Substitutions in a minibinder against a Prevotellaceae DUF4468 protein

The surface covered by this 67-residue minibinder ran across strands, loops and helices of its target, a DUF4468 domain-containing protein from Prevotellaceae. It combined exposed aromatic and aliphatic side chains with several acidic groups and a cluster of lysines and arginines. Nothing here was measured, and every structure and outcome is a prediction.

Target sequence: MAMAQNTWEMKDATGKTKPNPDQKYLAGAVPVADGKVIFEKTIDAKGKTAAQIYDIALKFMTELTKEDNQFEQSRITYKDSVTHEIGGFYQEWLVFKSTALVLDRTRLMYNLFVKCEDGKADIKMTRIYYLYDEEREPQTLRAEEWITDEYGLKKSKEKLSRVTGRFRRKTIDRKDYLFDRFEALLK

Starting binder sequence: QEESPYDRTMRENKKAGLVGKVTSKLNDKDEELDAEAEAAGMKDEELIDRIIFEKLAEKFYELERAL

In the starting model, the binder's first helix lay against target R127, Y129 and R142. Its second ran past target E145, W146 and Y151 toward K154 and R162, and its third covered target V163, Y132 and Q139. Each variant was made from the best design so far, the reference, and compared with it.

D30E, in the binder's second helix, was superior to the start by the score and became the reference. The aspartate had formed salt bridges with target K154 and R162. In a shifted pose, the glutamate kept the K154 bridge and a hydrogen bond to the R162 backbone, and lay along S161 and R162. Since a salt bridge was lost, the benefit may have come from a longer side chain fitting this loop better.

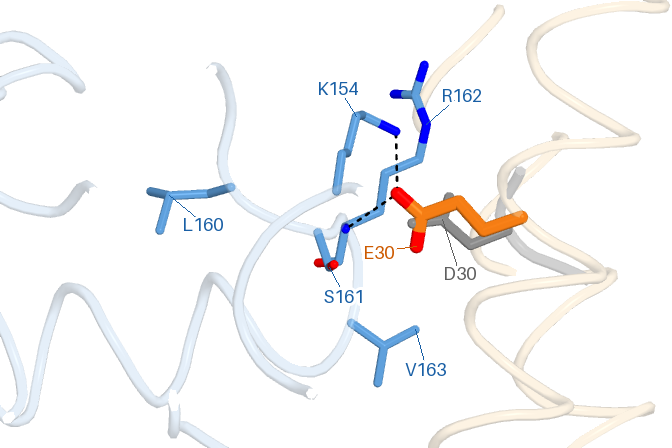
Binder D30E, with the old side chain in gray, the new one in orange, and target residues including K154, S161 and R162 in blue. Only one of the repeated predictions is pictured each time, with dashes for its possible hydrogen bonds; the text counts only contacts that most of the models share.

L18K and T23V, made together in the second helix, were expected to enhance affinity, and both were carried forward. Binder L18 and T23 had each hydrogen-bonded to target E145, whereas K18 only grazed it and V23 simply kept the packing against W146 and Y151. Replacing a hydroxyl with a methyl plausibly suited those aromatic rings, but neither substitution was tested alone.

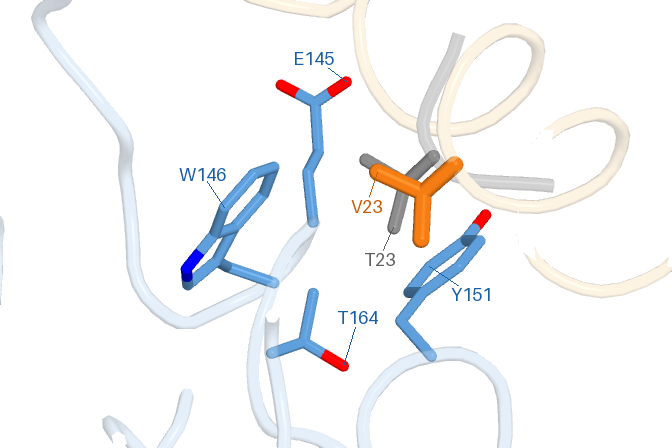
Binder T23V beside target E145, W146, Y151 and T164.

The pair N13D and D34L was far inferior by the score and was dropped. Binder N13, in a loop, had hydrogen-bonded to the backbone of target T140, and D34, in the second helix, had formed salt bridges with target K154 and R162. The variant could not be placed reliably on the target. Leucine cannot make those bridges, and aspartate lacks asparagine's donor group, so either change could have contributed.

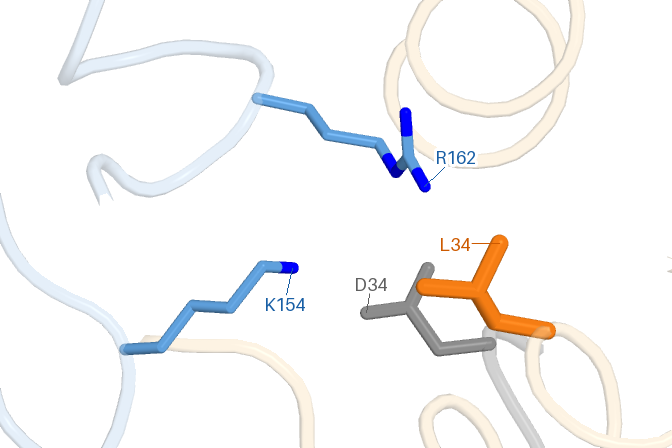
Binder D34L near target K154 and R162, with the variant laid onto the earlier design's pose.

F53Q, in the third helix, left the score about level, and the reference stood. The phenyl ring had rested on target V163 and R166, while the glutamine lay against R162 and hydrogen-bonded to its backbone. A polar contact apparently made up for the lost packing.

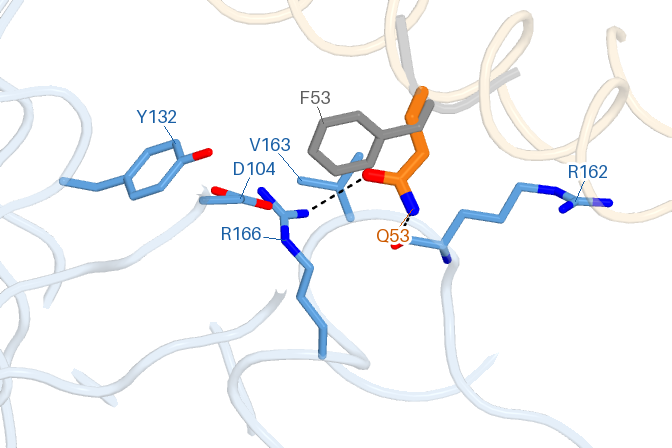
Binder F53Q among target Y132, R162, V163 and R166.

Farther along that helix, F60L was expected to reduce affinity sharply and was not kept. The phenylalanine had touched both Q139 and W146 of the target, but leucine reached only Q139. Other contacts changed too, with binder L26 leaving target V163. The smaller side chain probably could not span the distance to the tryptophan.

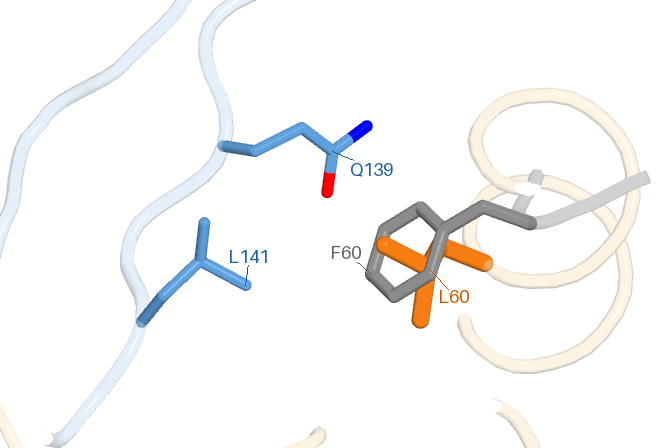
Binder F60L with target Q139 and L141, the old binder laid onto the new pose.

E12K, in the first helix, was also far inferior by the score, so E12 stayed. Neither side chain made a lasting contact with the target, yet the variant lost the hydrogen bonds from the backbone of binder G17, V19 and G20 to target E145. The charge reversal may have disturbed how the binder presented that segment, though direct contacts offered no explanation.

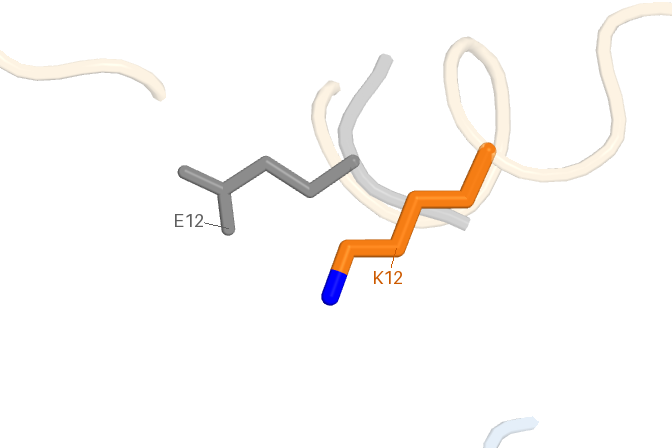
Binder E12K, the old binder laid onto the new pose, with no target residue near enough to draw.

With P5V, predicted affinity was essentially unchanged, and the proline was retained. Both residues sat against target F89 from the first helix, suggesting that either small nonpolar side chain could serve there.

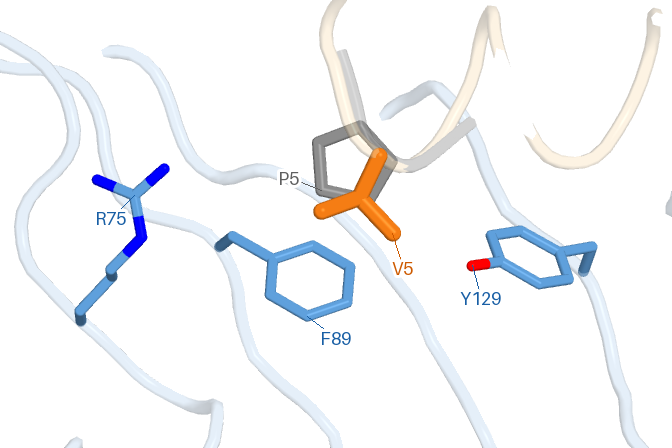
Binder P5V near target R75, F89 and Y129.

A large reduction in affinity was expected from E30Y, which was set aside. The glutamate had paired with target K154 and fitted along S161 and R162, whereas the tyrosine variant had no dependable binding geometry. Its contacts were therefore unknown, but a bulky, rigid ring may have been hard to accommodate against this loop.

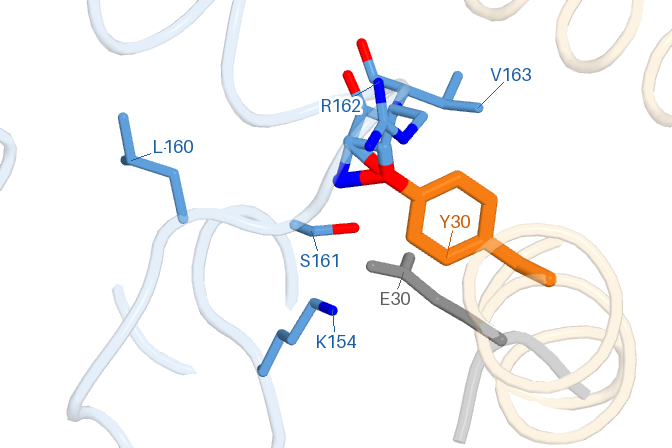
Binder E30Y with target K154, S161, R162 and V163.

Combining M10N in the first helix with F53W in the third gave a variant far inferior by the score, and neither was kept. Binder M10 had lain across target Y129 and R142, while the asparagine contacted only R142, adding a hydrogen bond. The tryptophan kept target V163 and exchanged R166 for Y132. Lost methionine packing, the larger ring or both could have been responsible.

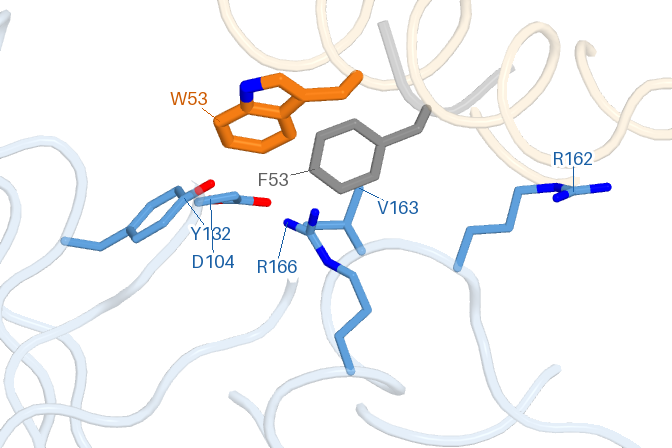
Binder F53W among target Y132, R162, V163 and R166.

I48T, in the third helix, was expected to reduce affinity greatly and was discarded. The isoleucine had only brushed target R162, whereas threonine hydrogen-bonded to it and touched R166, so the local contacts did not explain the result. Threonine's weaker helix preference and greater polarity may have unsettled the binder itself, as contacts changed as far away as the first helix.

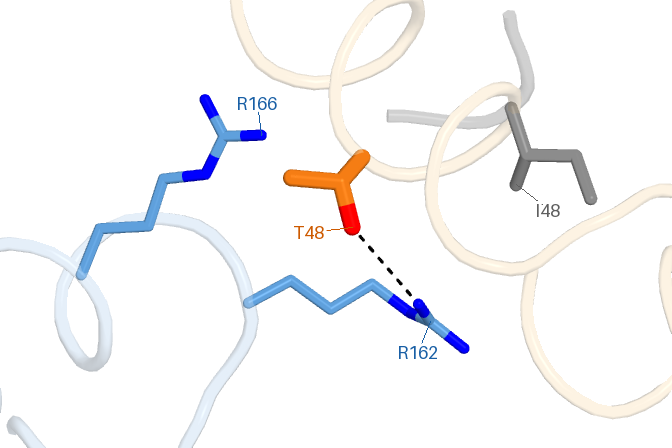
Binder I48T with target R162 and R166, the old binder laid onto the new pose.

By the score, F60N was inferior, and the phenylalanine remained. In place of a ring resting on target Q139 and W146, the asparagine offered only a glancing contact with Q139. Both replacements at this position thus lost W146, supporting a role for that contact, although this did not explain why leucine fared worse.

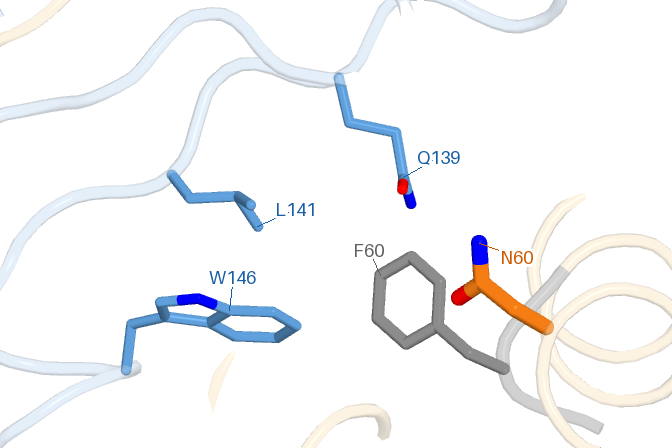
Binder F60N beside target Q139, L141 and W146.

Next door, Y61L scored about the same as the reference and was not adopted. The tyrosine had hydrogen-bonded to target D133 and touched E137 and Q139, of which leucine kept only E137. That hydrogen bond may have been worth little, as is common where water can substitute.

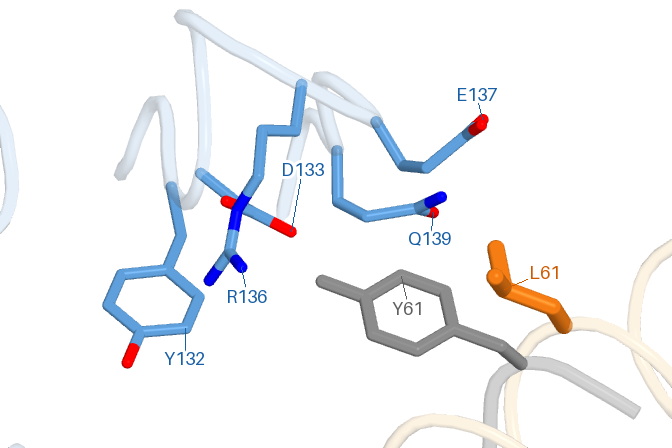
Binder Y61L near target D133, R136, E137 and Q139.

Enhanced affinity was expected from A57M, and this variant became the reference. The alanine, in the third helix, had made no persistent target contact, while methionine reached Y132 and V163. Its flexible, nonpolar chain probably filled unused space over those residues. Elsewhere, binder E45 gained a salt bridge to target R162, and binder N27 lost its hydrogen bond to the backbone of target Y151.

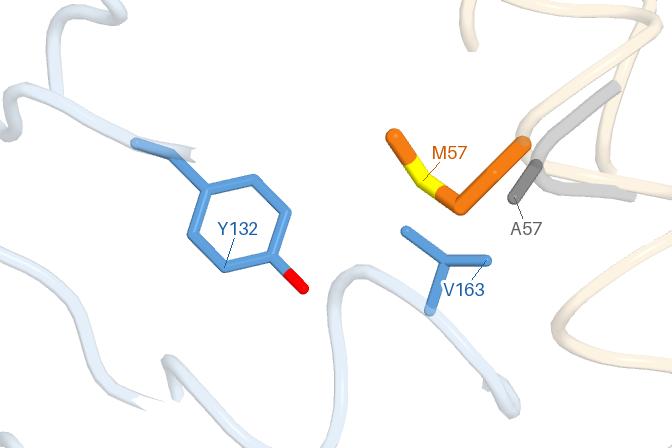
Binder A57M with target Y132 and V163.

E30Q made no appreciable difference to the score, so E30 was retained. Glutamine gave up the salt bridge to target K154 but still touched it, and preserved the contacts with S161 and R162, including the backbone hydrogen bond. Taken with the aspartate and tyrosine results, this suggested that length and shape mattered more here than charge.

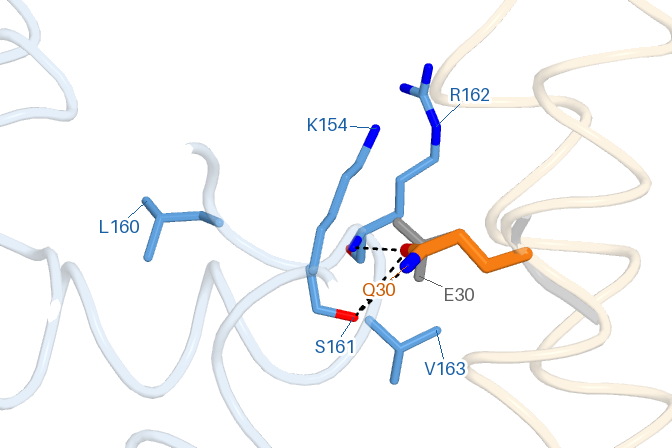
Binder E30Q beside target K154, S161 and R162.

The adjacent substitution E31D was likewise neutral for predicted affinity and was not carried forward. The glutamate had scarcely reached target K154 and K155, while aspartate formed a salt bridge with K154. The bridge from binder E45 to target R162 disappeared, perhaps cancelling the gain.

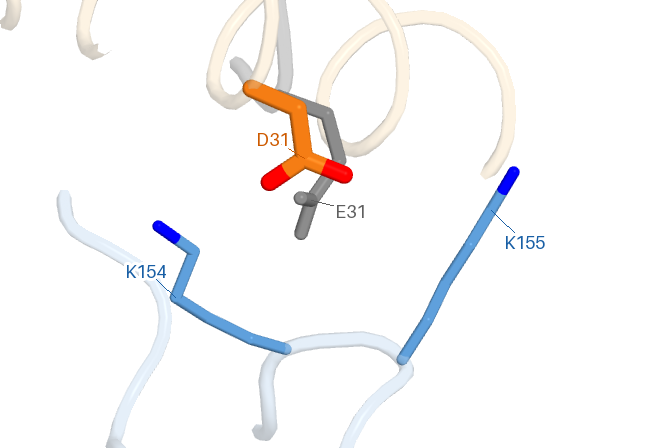
Binder E31D with target K154 and K155.

Together, E2W and Y6E were inferior by the score, leaving the reference in place. Binder position 2, in the opening loop, had no stable target contact with either residue. Binder Y6 had covered target R127, I128 and Y129 and hydrogen-bonded to E144, all of which the glutamate lost. Removal of the ring seemed the likelier cause, though the pairing left that unproven.

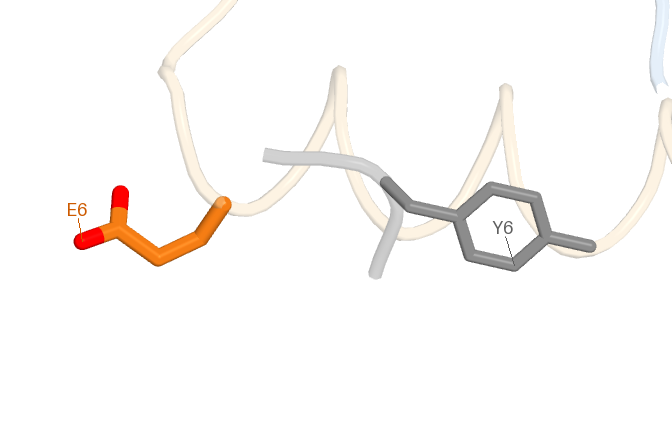
Binder Y6E, the old binder laid onto the new pose, with no target residue within drawing range.

F53Y was on a par with the reference by the score and did not replace it. Tyrosine kept the ring's contacts with target V163 and R166, touched R162 and hydrogen-bonded to Y132. Among the accompanying losses, binder M57 came away from target Y132, so the new contacts may merely have displaced existing ones.

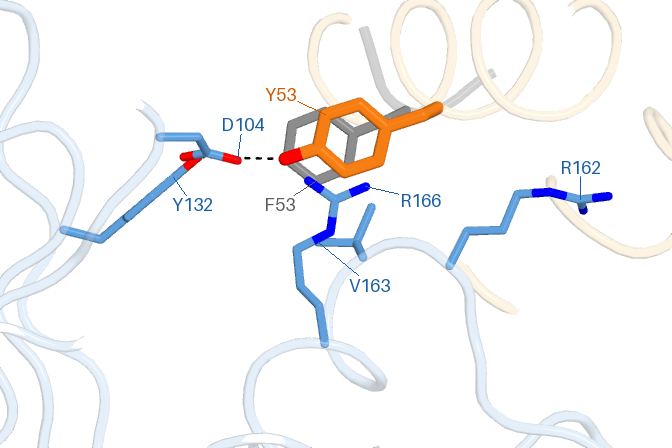
Binder F53Y among target D104, Y132, R162, V163 and R166.

The best design overall carried L18K, T23V, D30E and A57M. It was far superior to the start by the score, and its interface was predicted with confidence.

Final binder sequence: QEESPYDRTMRENKKAGKVGKVVSKLNDKEEELDAEAEAAGMKDEELIDRIIFEKLMEKFYELERAL

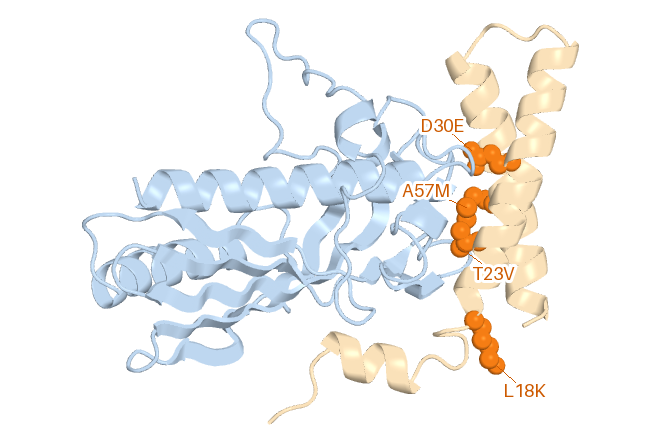
The final complex, with the target in pale blue, the binder in pale orange and the side chains that differ from the start as orange spheres.

Against this target, the predictions favored nonpolar side chains that reached its exposed hydrophobic groups: phenylalanine at binder position 60 against target W146 and Q139, and methionine at 57 against target Y132 and V163. With support only from paired substitutions, they also favored binder V23 on target W146 and Y151, alongside binder K18, and binder Y6 and M10 around target Y129. At the basic loop, they preferred glutamate or glutamine at binder position 30. In the final model, binder D34, E45 and D49 supplied negative charge around target K154, R162 and R166, while the backbone of binder residues 17 to 20 held target E145.

Binder positions 5, 31, 53 and 61 tolerated the single substitutions tried, and extra polar contacts there brought no predicted gain. The predictions argued against smaller residues at binder position 60, tyrosine at 30 and, less certainly, the loss of Y6 or D34. They also disfavored lysine at 12 and threonine at 48, so a binder residue with little target contact was not necessarily free to change.